Mutating an antibody Fv against a Bacillus GGDEF domain

An arginine sits between an isoleucine and an asparagine in a surface loop of the target, a GGDEF domain-containing protein from Bacillus sp. AFS040349. This loop, neighbouring loops and nearby helices form the site for an antibody Fv. All structures and changes in binding described here are predicted by computation, not measured.

Target sequence: MKMRKSKVRSMEMALMYLDIDSFKQVNDTFGHAGGDAILIEFSRRIQNSIRNKDIVCRLSGDEFVIIVSIPSDEEVVQKIASQIQVELKQPILFEHHQIRITASIGISIYNDVELTSEELIKRADNALYEVKENGKNDVTFWCDSFVNK

Starting Fv: VH: EVQLQESGPSLVKPSQTLSLTCSVTGDLSNRNDWSWIRKFPGNKLEYMGYINVQGYAEYHPSLKSRISITRDTSKNQYYLQLNSVTTEDTATYYCASGSLSVWGAGTTVTVSS VL: DIVLTQSPATLSVTPGDSVSLSCRASQSVGNFLHWYQQKSHESPRLLIKYTTTRFSGIPSRFSGSGSGTDFTLSINSVETEDFGMYFCQQIYDTPPTFGGGTKLEIK

Computed backbone of the complex, before any changes:
């Protein structure tokens, strides 16, 4: 019994839920080809902001998720988020246009083996919602005060 | 402030197991991980691995077959065990916070017959 | 493993000189690079995080720059307390690795 319990371990990680601000407006202005160019470049800039062991996935449309391992330095999550925001200050070139976008980022921390993946995503989404309600183009960590929204 | 101190034998014979203890004191409210690092003669540093507060450990691939990092959180102690040592394991061993922002004083271990 | 090559191996200077220490990675590590100092008979001390961010309590004469594969630690107006070893470390990929060090010594 002791050996079974001592083998249960969990790795700390963070989930970053990202949304491209005003993406519909990009599609309306530059067409789907412009929107696709934005998605490709956004994904490339995320890849340049994360570590080799971190994972980025596109969820749908203009929504992305990053899975960050935080074995020793929770600050790495904040560094990744700030690097993404720095990368986005450079315009994206599409044909002869310079397109400027921003992103809203909500973050949740997985530090409890009993948290479900659904709850982890819900927490990141709640944090993202708070960013959007407070002017977009920002980053926040989930906290308990977001639960009743 | 966090303080770390390594303890254990200064001399170990080849083929034996090296066992070291890291004792952690002070303000632990913001600390989740503890790492082991060693410095070989000639000033080469090697990150050996870490353990988090939940007991998950990850090791340098070259050591994975013979290293173990464990803990006793009630004592705030973290343990390094390195099996089947050779003279090439002679080094100064440090424990440190996971971000390597705080280091212990180090303990020199010589592997010799 | 990502290899970090530090140069020069030894740098001899007079207090008051400004110096630059180089760290080159065998592949890109983005900005995931740290710098440490180790004086004789002391433990390593974190100086710079994430290429450019000075750790708490580190004097402003220390600064970091670079990205990708080429990184520099600069010390503006070296003081006598600065002599010792300097190491870079990447945390981009597993295992995290250190450079071989640069010894900063008095001329």
């Amino acid at each position: 019994m002791k050996m079974r319990k001592s083998k249960v371990r969990s790795m700390e990680m963070a989930l970053m839920y990202l949304d491209i601000d005003s993406f519909k407006q990009v599609n309306d202005t530059f067409g789907h080809a412009g929107g696709d160019a934005i998605l490709i470049e956004f994904s490339r800039r995320i890849q340049n902001s994360i570590r080799n062991k971190d994972i980025v996935c596109r969820l749908s449309g203009d929504e992305f998720v990053i899975i960050v391992s935080i074995p020793s330095d929770e600050e790495v999550v904040q560094k990744i988020a700030s690097q993404i925001q720095v990368e986005l200050k450079q315009p994206i070139l599409f044909e002869h246009h310079q397109i400027r976008i921003t992103a809203s980022i909500g973050i949740s921390i997985y530090n409890d083996v009993e948290l479900t993946s659904e709850e982890l995503i819900k927490r990141a989404d709640n944090a993202l919602y708070e960013v959007k309600e407070n002017g977009k183009n920002d980053v926040t960590f989930w906290c308990d005060s977001f639960v009743n929204k | 402030e966090v303080q770390l101190q390594e303890s254990g034998p200064s001399l170990v014979k080849p083929s034996q197991t090296l066992s070291l203890t890291c004792s952690v004191t002070g303000d632990l409210s913001n600390r989740n991980d503890w790492s082991w690092i060693r410095k070989f003669p000639g000033n080469k540093l090697e990150y050996m691995g870490y353990i988090n507060v939940q007991g998950y450990a990850e090791y340098h691939p070259s050591l994975k077959s013979r290293i173990s990092i464990t803990r006793d959180t009630s004592k705030n102690q973290y343990y390094l065990q390195l099996n089947s040592v050779t003279t090439e394991d002679t080094a100064t061993y440090y424990c440190a916070s996971g971000s390597l922002s705080v280091w212990g004083a180090g303990t020199t271990v010589t592997v010799s017959s | 493993d990502i290899v970090l090559t530090q140069s020069p191996a030894t740098l001899s200077v007079t207090p008051g000189d400004s110096v630059s220490l180089s760290c080159r990675a065998s592949q890109s590590v983005g900005n995931f690079l740290h710098w440490y100092q180790q004086k004789s008979h002391e433990s390593p001390r974190l100086l710079i995080k994430y290429t450019t961010t000075r750790f708490s309590g580190i004097p402003s004469r220390f600064s970091g720059s670079g990205s990708g594969t080429d990184f520099t630690l600069s010390i503006n107006s070296v003081e006598t307390e600065d002599f010792g070893m300097y190491f870079c470390q990447q945390i981009y990929d597993t295992p995290p690795t250190f450079g071989g060090g640069t010894k900063l010594e008095i001329k």

Numbering runs sequentially along each chain. Each candidate is compared with the parent sequence, the best design up to that point, which is retained unless a replacement is stated.

1. The predicted effect of heavy-chain Y50R on binding is a large reduction. The parent's tyrosine packs against target Pro71, whereas the arginine candidate has no reliable bound model. A flexible, charged side chain is probably a poor substitute for a ring against this nonpolar residue.

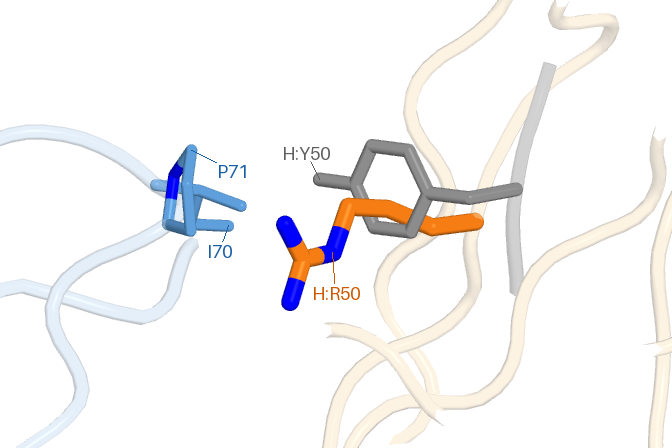
Heavy-chain Y50R near target Ile70 and Pro71, with the old side chain gray, the new one orange and target residues blue. Dashes in these pictures mark polar contacts in a single prediction; the discussion ignores those that don't recur across predictions.

2. Heavy-chain G55L + light-chain F32Y gives a far looser predicted binder than the parent sequence. Heavy-chain Gly55 only grazes target Arg9, while light-chain Phe32 lies against target Ser49, Ile50, Arg51 and Ile80. No dependable complex emerges, and either the leucine's bulk or a hydroxyl in a partly nonpolar patch could be responsible.

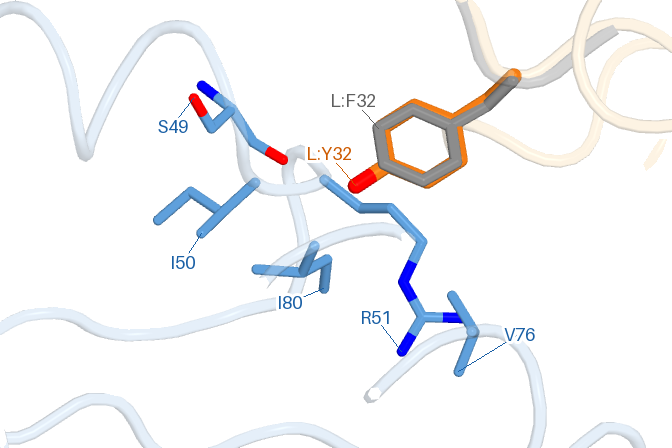
Light-chain F32Y, superimposed on the parent's pose, with target Ile50, Arg51 and Ile80.

3. With heavy-chain D33Y, the modelled association deteriorates sharply. The aspartate sits near the like charge of target Glu12, but also packs on target Pro71 and Ser72 and hydrogen-bonds to the Ser72 backbone. Tyrosine leaves the binding geometry uncertain, perhaps because its rigid ring does not fit.

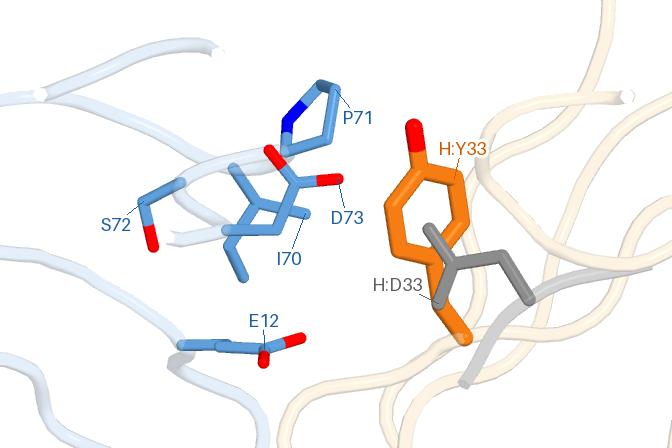
Heavy-chain D33Y with target Glu12, Pro71 and Ser72.

4. For heavy-chain D33H + heavy-chain G98N + light-chain Y92L, the computed result is a large loss of binding. In the parent, both heavy-chain residues hydrogen-bond to target Ser72, and light-chain Tyr92 rests on target Arg51 and Asn52. Crowding around Ser72 is plausible, but without a trustworthy model no single mutation can be blamed.

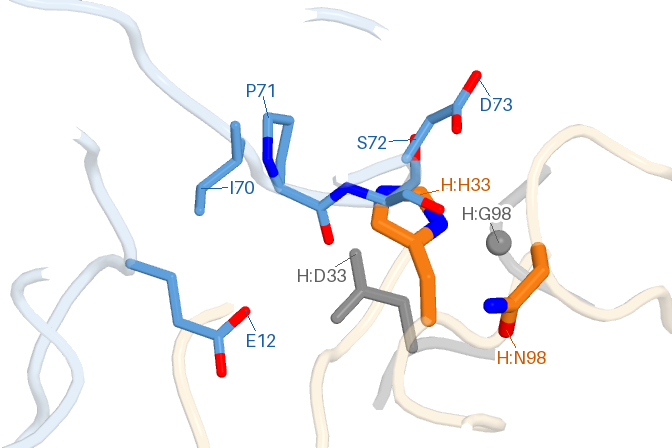
Heavy-chain D33H + G98N, superimposed on the parent's pose, with target Pro71, Ser72 and Asp73.

5. Light-chain F32W is a predicted improvement on the parent sequence. Tryptophan keeps the contacts with target Ile50, Arg51 and Ile80, gives up Ser49 and reaches Val76 and Lys79. Its larger ring probably covers more of the nonpolar surface between loop and helix. Heavy-chain Arg31 also gains contact with target Asn111. This candidate becomes the parent.

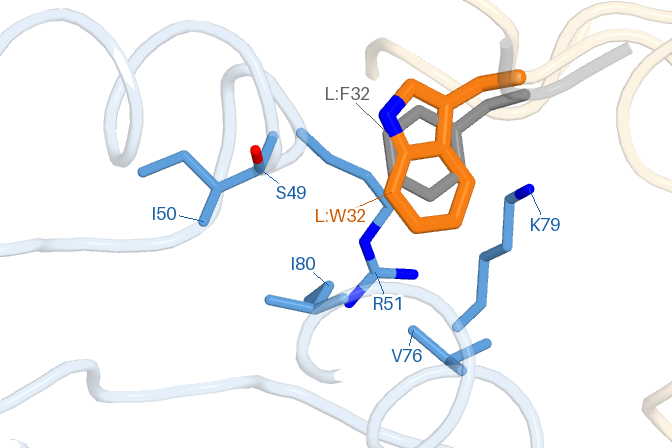
Light-chain F32W with target Ile50, Arg51, Val76, Lys79 and Ile80.

6. The computed effect of heavy-chain D33S + light-chain G30K + light-chain Y92N is an improvement in binding. Where glycine made no steady contact, lysine hydrogen-bonds to target Asn52 and the backbone of Gln47 and Ile50, whose carbonyls suit its amino group. Asparagine gives up the tyrosine's packing on target Arg51 but adds a hydrogen bond to the Asn52 backbone. Serine removes the like charge near target Glu12, along with the hydrogen bonds to Ser72. The pose shifts, and heavy-chain Arg31 loses a salt bridge with Glu12. Credit cannot be divided, and all three mutations enter the parent sequence.

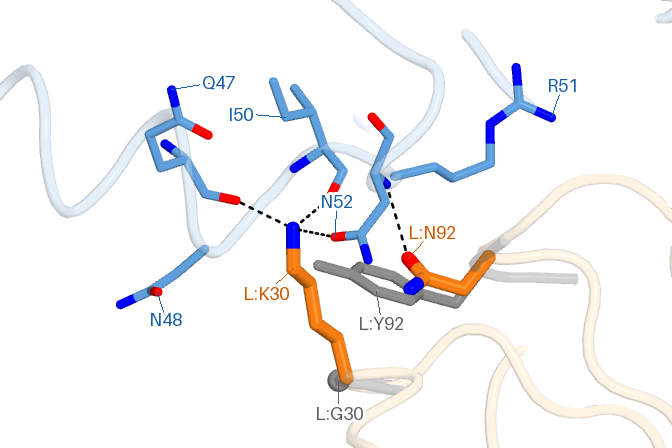
Light-chain G30K + Y92N with target Gln47, Ile50, Arg51 and Asn52.

7. Heavy-chain Y56F + heavy-chain S99G + light-chain D93E is predicted to bind about as tightly as the parent. Phenylalanine keeps target Met11 but loses Ser10, glycine skims target Asp73 as serine did, and glutamate preserves the hydrogen bond to target Asn52. These conservative exchanges leave the chemistry largely intact.

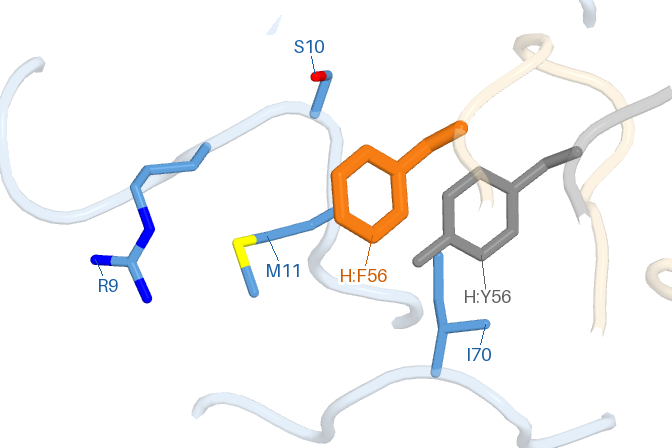
Heavy-chain Y56F with target Ser10 and Met11.

8. With light-chain K30Y + light-chain I91E, the modelled association weakens. Glutamate forms a salt bridge with target Arg51, which isoleucine scarcely reached. Tyrosine, however, loses the lysine's hydrogen bonds and merely brushes target Asn48. The new ion pair seems insufficient to offset that loss, or carries its own desolvation cost.

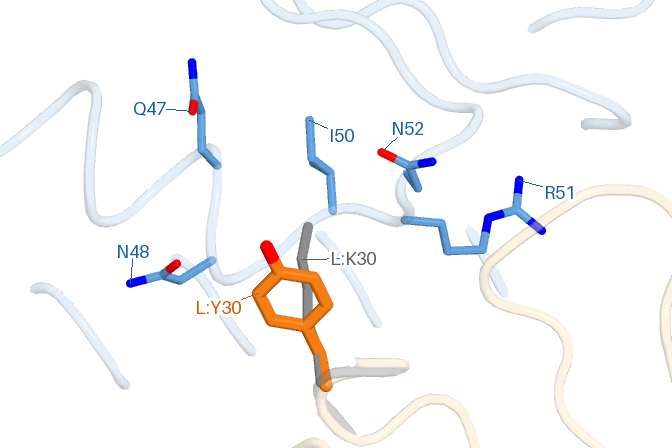
Light-chain K30Y with target Gln47, Asn48, Ile50 and Asn52.

9. For heavy-chain E58L, the result is a predicted loss of binding relative to the parent. Neither side chain touches the target consistently, so the contacts do not explain this outcome.

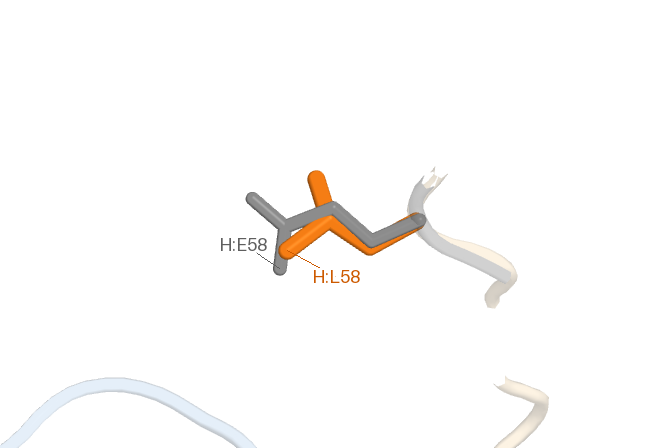
Heavy-chain E58L, with no target residue close enough to be drawn.

10. Heavy-chain N52R + light-chain W32D + light-chain Y50E is a severe regression in predicted binding, with no convincing complex. The parent's asparagine contacts target Glu12, its tryptophan covers the patch around target Ile50 and Ile80, and its tyrosine packs on target Glu75 and Lys79. Exchanging both rings for acids probably removes important packing, although the arginine may contribute.

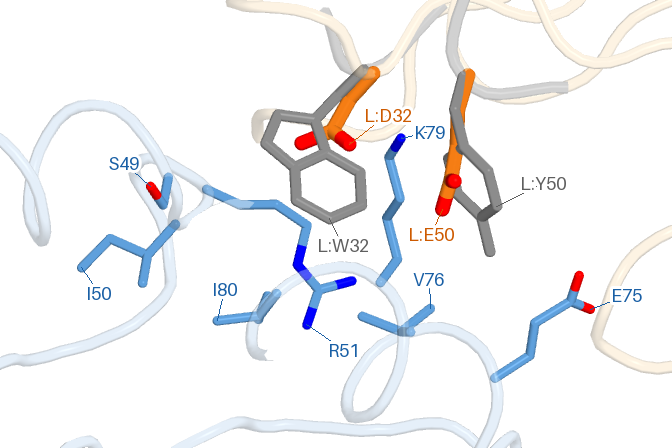
Light-chain W32D + Y50E, superimposed on the parent's pose, with target Ile50, Glu75, Lys79 and Ile80.

11. The predicted effect of heavy-chain N32G + light-chain W32F + light-chain N92Y on binding is a large reduction. The heavy-chain mutation removes only marginal contacts. Phenylalanine no longer reaches target Val76 or Lys79, and tyrosine regains packing on target Arg51 but loses the hydrogen bonds to Asn52, as does light-chain Lys30. The two reversions are the likelier cause, consistent with candidates 5 and 6.

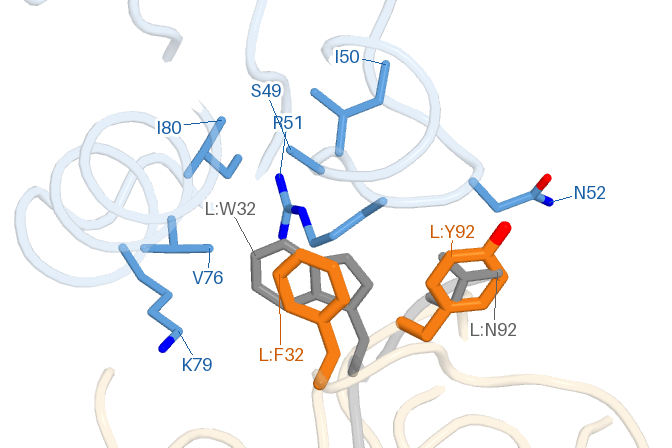
Light-chain W32F + N92Y with target Arg51, Asn52, Val76 and Lys79.

12. Light-chain Y50R yields a much looser predicted binder than the parent. Tyrosine lies along target Glu75 and Lys79. Arginine might seem a partner for the glutamate, yet no reliable bound arrangement is found. Since candidate 10 places the opposite charge here, these helix side chains may prefer a flat ring to either charge.

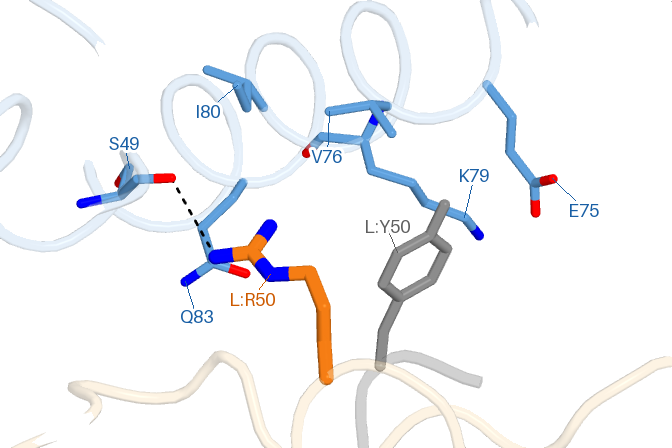
Light-chain Y50R with target Glu75, Val76 and Lys79.

13. With heavy-chain Q54L + light-chain N31F, the modelled association improves. Leucine trades the glutamine's hydrogen bond to the target Asn111 backbone for wider packing on Glu12 and Tyr110 through Val113. Phenylalanine rests on target Ser49, Lys79 and Gln83, where the parent's asparagine has no steady contact. Either may help by burying more surface, and both are carried forward.

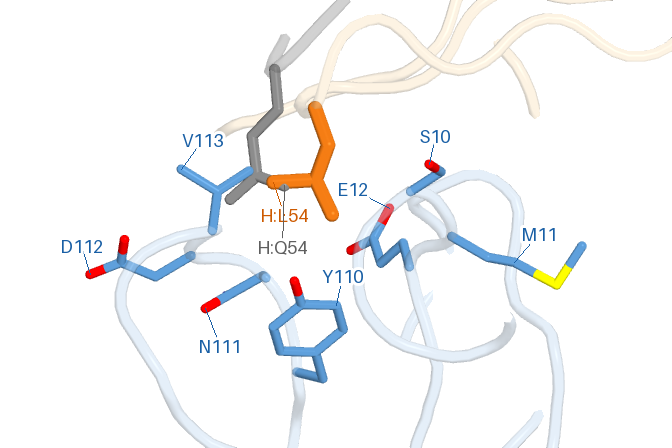
Heavy-chain Q54L with target Glu12, Tyr110, Asn111, Asp112 and Val113.

14. For heavy-chain V53N + light-chain I91L, computed binding is on a par with the parent. Old and new side chains alike make only glancing contact, near target Glu12 and Arg51 respectively. Target Asn52 loses hydrogen bonds to light-chain Lys30 and Asp93 but gains one to light-chain Asn92, which may partly compensate.

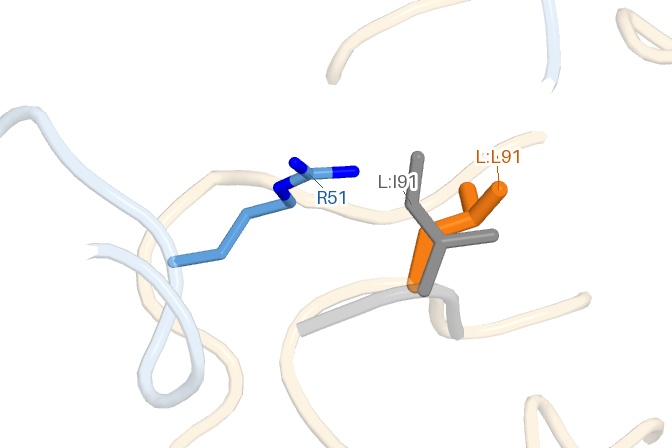
Light-chain I91L with target Arg51.

15. Heavy-chain S33L + heavy-chain L54N + light-chain Y50F brings essentially no predicted change. Leucine loses the serine's hydrogen bond to the target Pro71 backbone. Asparagine keeps contact with target Val113 and exchanges the remaining packing for a hydrogen bond to Ser10, so heavy-chain Leu54 appears replaceable. Phenylalanine retains target Glu75 and Lys79 and adds Val76, suggesting that the ring matters more than the hydroxyl.

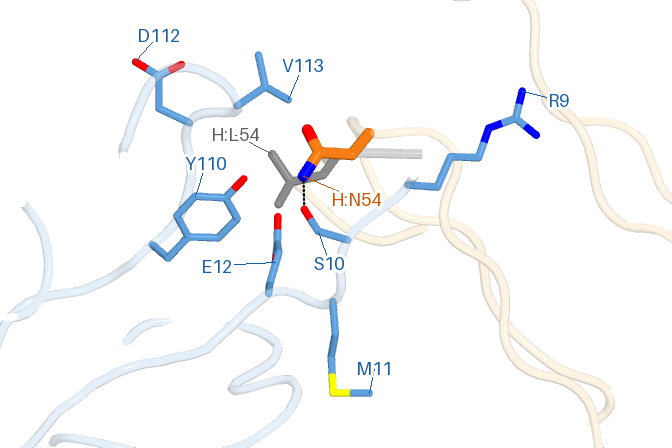
Heavy-chain L54N with target Ser10, Glu12, Tyr110 and Val113.

16. The computed effect of heavy-chain N32G + heavy-chain Y56G + light-chain N92D on binding is about neutral. The first glycine makes little contact, and the second sheds the tyrosine's packing on target Ser10 and Met11. Aspartate preserves the hydrogen bonds to the target Asn52 backbone, adds a backbone bond with Lys53 and packs on Arg51. These gains may balance the losses, or the tyrosine may contribute little.

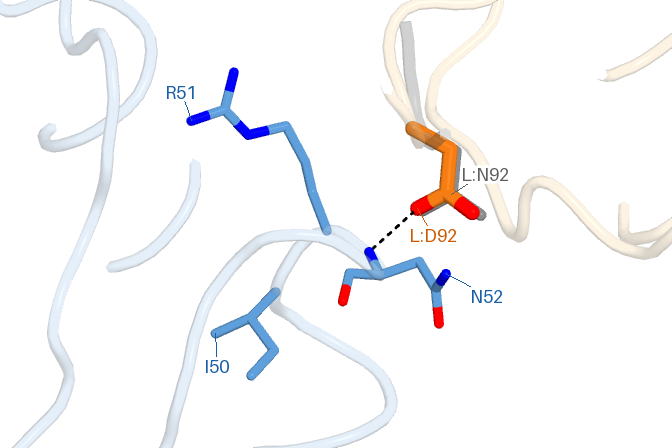
Light-chain N92D with target Ile50, Arg51 and Asn52.

17. Heavy-chain N32I is predicted to bind about as tightly as the parent. Neither residue engages the target steadily, so the added nonpolar surface probably has nothing to pack against.

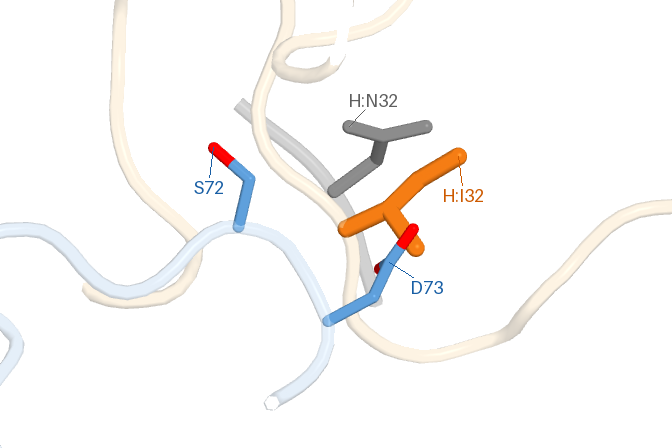
Heavy-chain N32I with target Ser72 and Asp73.

The best design is candidate 13, carrying heavy-chain D33S + Q54L and light-chain G30K + N31F + F32W + Y92N. It is predicted to bind far better than the starting Fv, with a confidently modelled interface.

Final Fv: VH: EVQLQESGPSLVKPSQTLSLTCSVTGDLSNRNSWSWIRKFPGNKLEYMGYINVLGYAEYHPSLKSRISITRDTSKNQYYLQLNSVTTEDTATYYCASGSLSVWGAGTTVTVSS VL: DIVLTQSPATLSVTPGDSVSLSCRASQSVKFWLHWYQQKSHESPRLLIKYTTTRFSGIPSRFSGSGSGTDFTLSINSVETEDFGMYFCQQINDTPPTFGGGTKLEIK

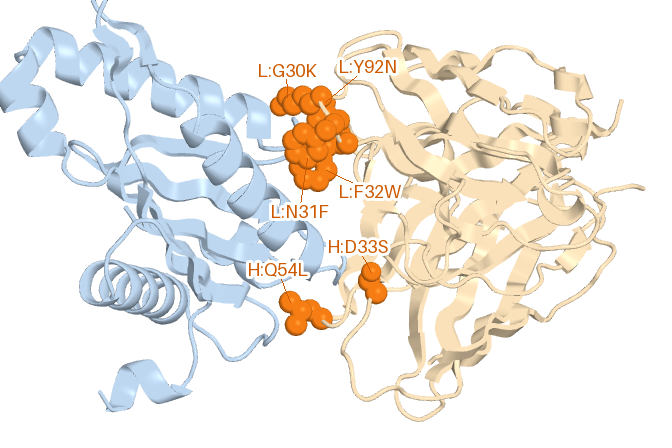
The final complex, with the target pale blue, the binder pale orange and side chains that differ from the start as orange spheres.

The predictions favor a light-chain aromatic cluster against the target's Arg51 loop and the helix bearing Lys79. Tryptophan at light-chain position 32 has the clearest support, as the only gain isolated by a single mutation. Beside it, they favor tyrosine or phenylalanine at light-chain 50 and, less certainly, phenylalanine at 31. The loop's polar groups suit lysine at light-chain 30, asparagine or aspartate at 92, and an acid at 93. Light-chain Lys49, never varied, forms salt bridges with target Asp73 and Glu75.

On the heavy chain, the predictions favor Tyr50 against target Pro71 and a nonaromatic residue such as serine at 33. Leucine at 54 packs broadly, although that position, 32 and 56 appear tolerant. The changes to avoid are arginine at position 50 of either chain, tyrosine at heavy-chain 33, leucine at heavy-chain 58 and, on evidence from combined mutations, acids in place of the light-chain rings.